The starting design is a 119-residue nanobody that sits against the helices of its target, an Hpt domain-containing protein from Vibrio.

Target: MSSQSLPILDHTVLERIIEDTGREVLPLLFESYRAESSDWMNTINQAIVDKDTEQLEFGVHSLASTSLSLGVLALGHTARKIEHLCLAGKLDEAVTHHQHLVGLLHSSHQALEQFSNELGSDT

Starting binder: QVQLQESGGGLVQAGGSLRLSCAASGIFDFLNIMAWYRQTPGKQRERIAIIILKTLKSYVDSVKGRFTISRDDAKNTMYLQMNSLIPEDTAVYYCNLIQFEDMGHEGFWGRGTQVTVSS

Structure prediction before any mutation:
Amino acid sequence: MSSQSLPILDHTVLERIIEDTGREVLPLLFESYRAESSDWMNTINQAIVDKDTEQLEFGVHSLASTSLSLGVLALGHTARKIEHLCLAGKLDEAVTHHQHLVGLLHSSHQALEQFSNELGSDT
Amino acid sequence: QVQLQESGGGLVQAGGSLRLSCAASGIFDFLNIMAWYRQTPGKQRERIAIIILKTLKSYVDSVKGRFTISRDDAKNTMYLQMNSLIPEDTAVYYCNLIQFEDMGHEGFWGRGTQVTVSS
């Protein structure tokens, strides 16, 4: 219930990354994250087609870990929820969250791009 | 905690090559940002090469085309291949790791390795 209302981004996590790496790294970080998160989503999509619970678990684990590390919060939490369902042997229930996960990927990429654009306007 | 160890530095003639290694020990669970910096006396450290997560590499103009950063995730090791070395490349070279964890990150530095390029 409360996890479904999580913000798309945790700006505090992103601002701490900027403090440690400089603003110039952020566009590169987002480009890399966009590529990697899309690759993990492709893995997830294929795992659902193949009904491969182990591959699904691996894909959502990787997506969740990468996303949460960068403060991509709603997507990361939803991926973690699917991972827990896979670990519990509940593949059918895990799959019911797939469409929501796909939507969050798109929203998250848009939010990261907007965050990056706002940093550019501060200079 | 994570410890970084550089190796491969030394004395080389201009035009020569060196390969630096940065081995990470300790827990290495998540994606990271890894970089090489260098520092000459009296100047601030300069980031010269960076690998972001696992797909993107970037270089400062002064080393582009001559230096190649790479990593071997199975060995938790980063490399810097330095070709066509010039005396201006003389510096202490440091590896840097920003290791991501759920909801955060932590940064680590190596002790540095001296590279000296003679004319």

Numbering is sequential along each chain, not by an antibody scheme. Every structure and binding outcome here is computed, not measured.

The binder's CDR2 loop lies along target residues V25 to E36, while CDR3 reaches target I17, D20, L68 to L70, and R80. Binder framework residue R47 forms a salt bridge with target E24. This design is the current lead until another improves on it.

## Design 1

Problem: Binder I52 rests against target L28 and L29. Is I to F at position 52 neutral for binding?

Solution: No, it is predicted to be detrimental. No reliable pose emerges, perhaps because the ring is too bulky.

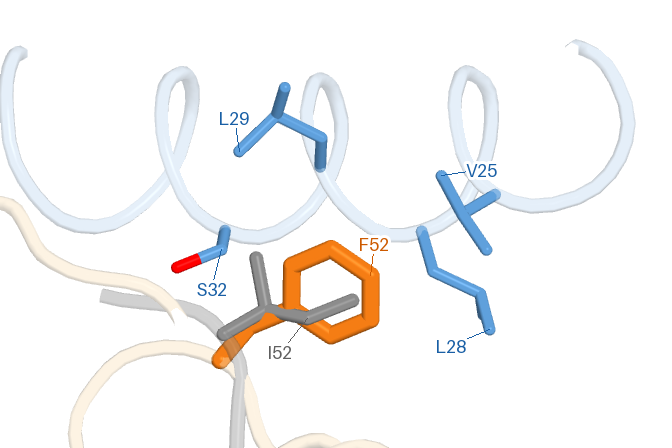
I to F at position 52, with the old side chain gray, the new one orange, and target V25, L28, L29 and S32 blue. Dashes in these pictures mark polar contacts in a single prediction; the text goes by what most predictions agree on, which may be fewer bonds.

## Design 2

Problem: Binder L53 contacts target L29, S32 and E36. Describe binding after L to Q at position 53.

Solution: Predicted binding roughly matches the current lead, which stays. Glutamine only grazes target S32 and E36. Binder L31 trades target T66 for L29 and L70, and binder L56 loses target L28. Leucine's packing here seems dispensable.

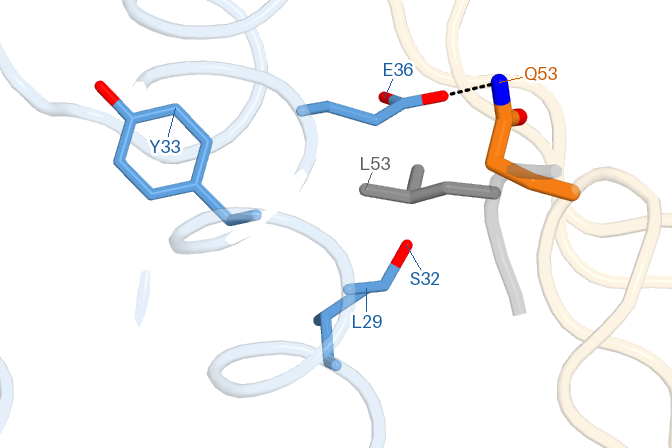
L to Q at position 53, with target L29, S32, Y33 and E36.

## Design 3

Problem: Binder G104 brushes target R16 and S69. Does G to P at position 104 improve or spoil binding?

Solution: It is predicted to spoil it badly, leaving no dependable pose. Proline may forbid a loop shape that glycine allows.

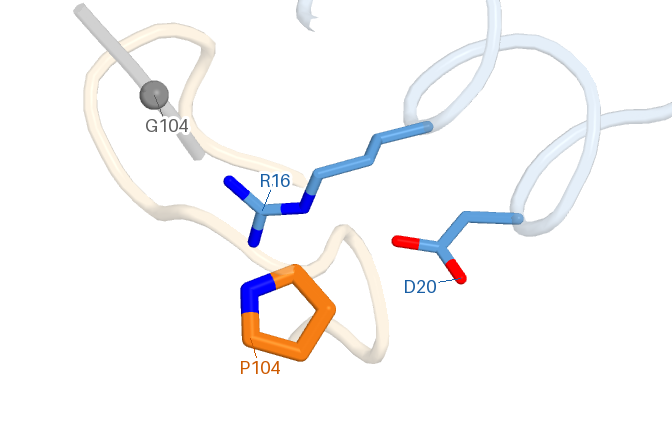
G to P at position 104, overlaid on the earlier pose, with target R16 and D20.

## Design 4

Problem: Binder L53 lies against target L29, S32 and E36. Claim: L to N at position 53 makes a better binder. Agree or disagree?

Solution: Disagree; the prediction is about equal, so leucine stays. Asparagine hydrogen-bonds to target S32 and binder L31 gains target L70, possibly offsetting the lost packing.

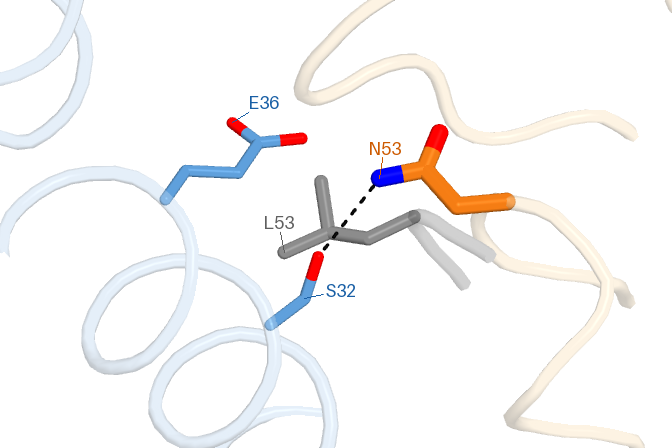
L to N at position 53, overlaid in the new pose, with target S32 and E36.

## Design 5

Problem: Binder I33 lightly touches target T21, V25 and L29. Predict how I to F at position 33 affects engagement.

Solution: Weaker engagement is expected. The pose is uncertain; there may be too little room for a ring.

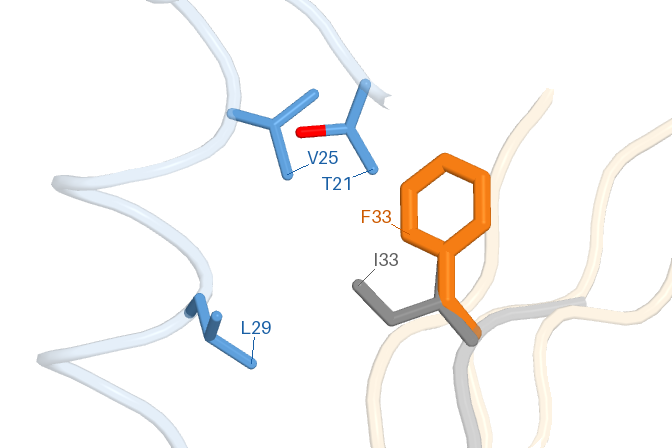
I to F at position 33, with target T21, V25 and L29.

## Design 6

Problem: Binder F30 has no consistent target contact. Is F to T at position 30 neutral?

Solution: No, it is computed to be detrimental, with no trustworthy pose. The contacts do not explain this.

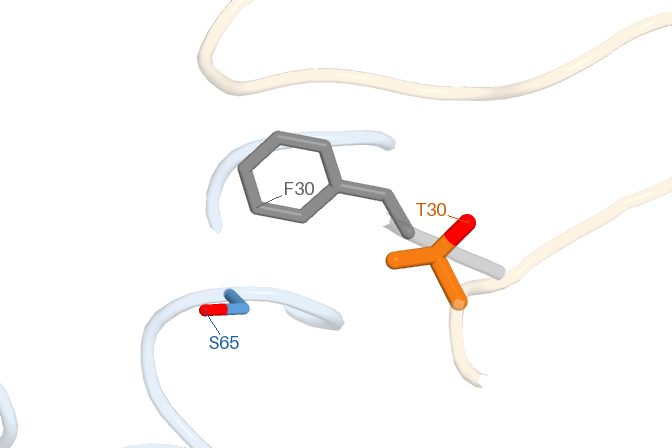
F to T at position 30, with target S65.

## Design 7

Problem: Binder F100 nestles against target I17, S69 and L70. Describe binding after F to Y at position 100.

Solution: Modelled binding is weaker than the current lead's, and the placement is unclear. The added hydroxyl may be costly to bury in this largely nonpolar patch.

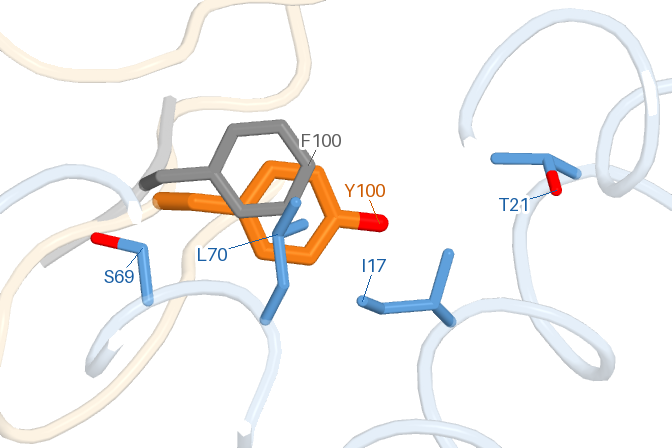
F to Y at position 100, overlaid on the earlier pose, with target I17, T21, S69 and L70.

## Design 8

Problem: Binder I52 touches target L28 and L29. Does I to A at position 52 help or harm binding?

Solution: It is predicted to harm it, and no convincing pose results. Since phenylalanine also fares worse, this site probably suits a medium-sized side chain.

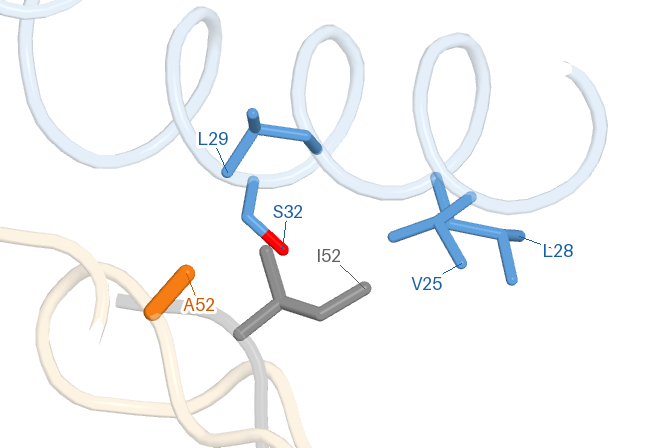
I to A at position 52, with target V25, L28, L29 and S32.

## Design 9

Problem: Binder F100 meets target I17, S69 and L70. Claim: F to W at position 100 beats the current lead. Agree or disagree?

Solution: Disagree; predicted binding is worse, with the pose unresolved. Taken with tyrosine, this suggests little room beyond phenylalanine.

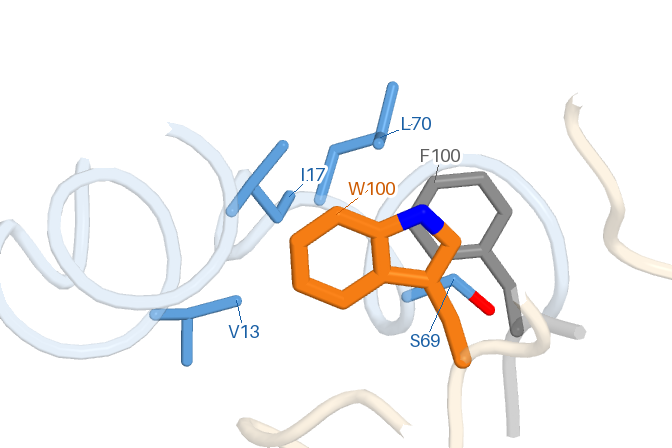
F to W at position 100, overlaid on the earlier pose, with target V13, I17, S69 and L70.

## Design 10

Problem: Binder L53 sits on target L29, S32 and E36. Predict the consequence of L to W at position 53.

Solution: Much stronger engagement is expected, and this becomes the current lead. Tryptophan keeps those contacts and adds target Y33, T66 and L70. Its broad ring likely spans a gap between helices that leucine, glutamine and asparagine cannot.

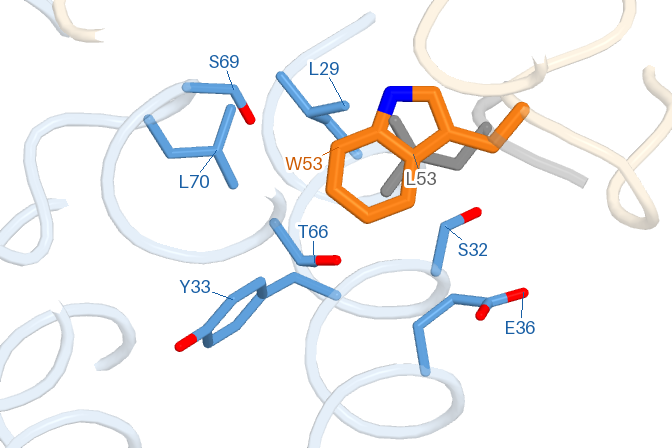
L to W at position 53, with target L29, S32, Y33, E36, T66 and L70.

## Design 11

Problem: In the current lead, binder M103 touches target D10, V13, L68, G71 and L73, and hydrogen-bonds to L68 backbone to backbone. Is M to I at position 103 neutral?

Solution: No, it is predicted to be highly detrimental. Isoleucine holds no lasting contact. Binder W53 loses target L29 and L70, and binder F100 loses L29, though binder L31 gains L70. Branching near the backbone may displace the loop.

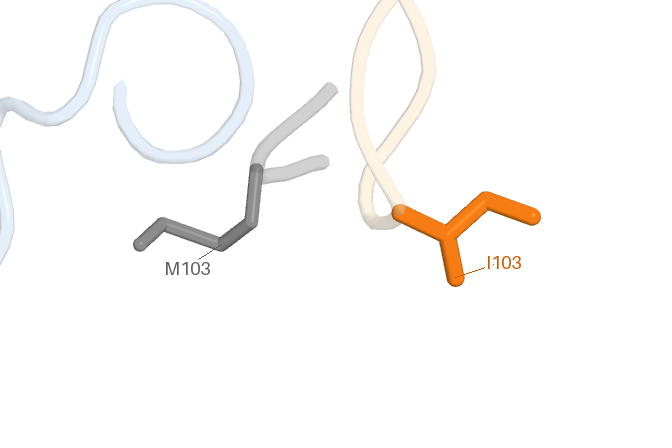
M to I at position 103, overlaid in the new pose, with no target residue near enough to draw.

## Design 12

Problem: Binder H105 lies against target R16, I17 and D20, hydrogen-bonding to D20. Describe binding after H to S at position 105.

Solution: Modelled binding is far weaker than the current lead's. Serine keeps the hydrogen bond but loses the packing, suggesting that the ring's surface matters.

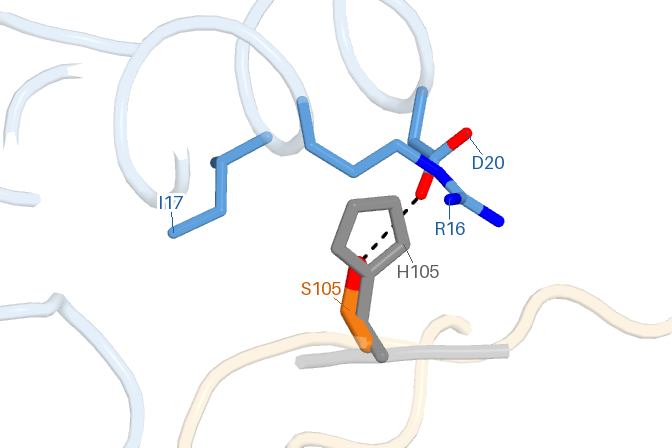
H to S at position 105, with target R16, I17 and D20.

## Design 13

Problem: Binder I52 still contacts target L28 and L29. Does I to T at position 52 improve or spoil binding?

Solution: It improves predicted binding and joins W53 in the current lead. Threonine keeps target L28 and exchanges L29 for S32, with which it hydrogen-bonds. Binder K54 gains target S32, A35 and a salt bridge to D39, while binder W53 gives up target Y33, T66 and L70. Unlike alanine or phenylalanine, threonine plausibly preserves a branched fit while adding a useful hydroxyl.

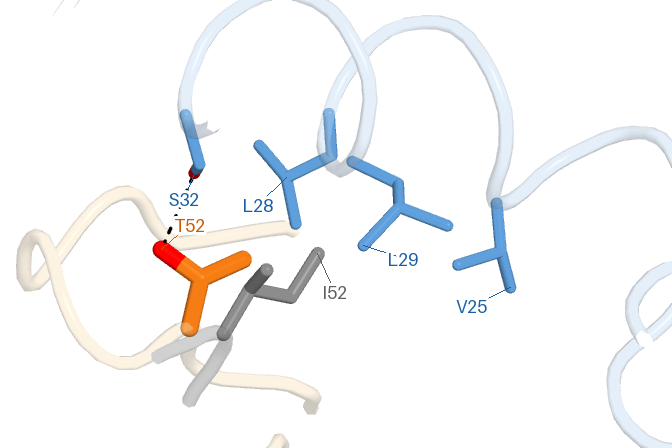
I to T at position 52, with target V25, L28, L29 and S32.

## Design 14

Problem: Binder I50 leans on target V25. Claim: I to H at position 50 makes a better binder. Agree or disagree?

Solution: Disagree; predicted binding is far worse. Histidine merely skims target E24, V25 and L28, although binder M103 gains target L73. A polar ring probably suits valine poorly.

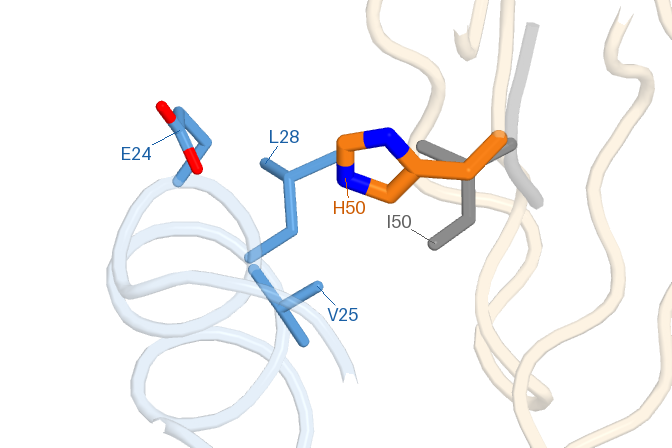
I to H at position 50, with target E24, V25 and L28.

## Design 15

Problem: In the current lead, binder D102 only brushes target S69. Predict the consequence of D to E at position 102.

Solution: Stronger engagement is expected, and the change is kept. Glutamate contacts target S65 and L68, makes a backbone hydrogen bond with S69, and forms a salt bridge with R80, as aspartate does in the starting design. Binder E101 loses its bond to target S69, and binder M103 loses its bond and packing with target L68. The longer reach toward R80 likely outweighs these losses.

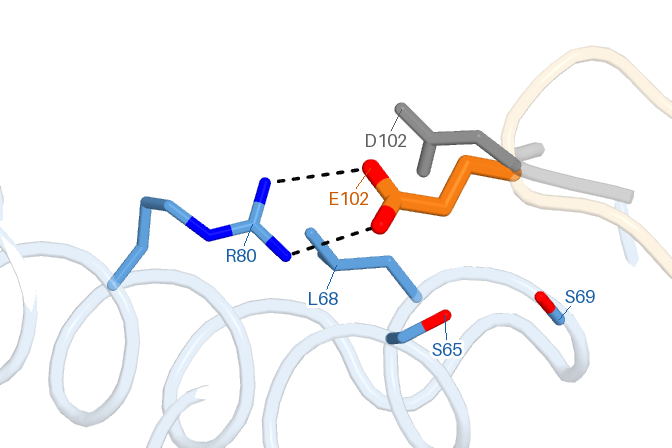
D to E at position 102, with target S65, L68, S69 and R80.

## What the predictions favor

The best design combines I to T at position 52, L to W at position 53 and D to E at position 102. It is predicted to bind far better than the start, with a confidently modelled interface.

Final binder: QVQLQESGGGLVQAGGSLRLSCAASGIFDFLNIMAWYRQTPGKQRERIAIITWKTLKSYVDSVKGRFTISRDDAKNTMYLQMNSLIPEDTAVYYCNLIQFEEMGHEGFWGRGTQVTVSS

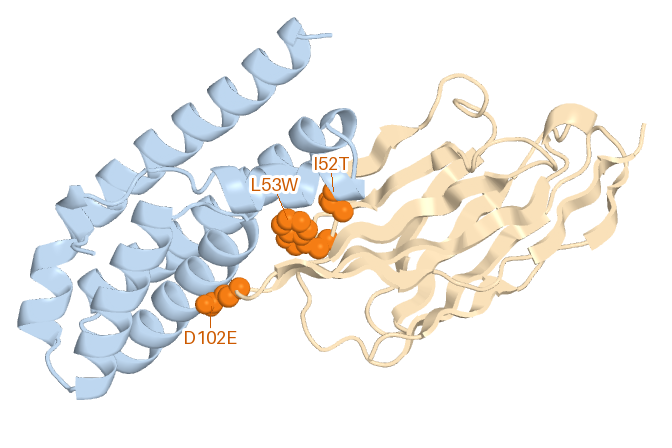
The final complex, with the target pale blue, the binder pale orange and the changed side chains as orange spheres.

In the binder's CDR2, the predictions favor nonpolar I50 against target V25, a compact hydrogen-bonding T52 beside target L28 and S32, and a broad W53 ring over target L29, S32 and E36. Positive binder residues flank them: R47 pairs with target E24, and K54 with target E36 and D39.

In CDR3, they favor F100 against target I17, L29 and L70, a long acidic E102 reaching target R80, and an H105 ring that both covers target R16 and I17 and hydrogen-bonds to D20.

On the binder, they argue against histidine at 50, alanine or phenylalanine at 52, larger rings at 100 and serine at 105. They also favor keeping F30, I33, M103 and G104, since even a residue with little direct contact can be costly to replace.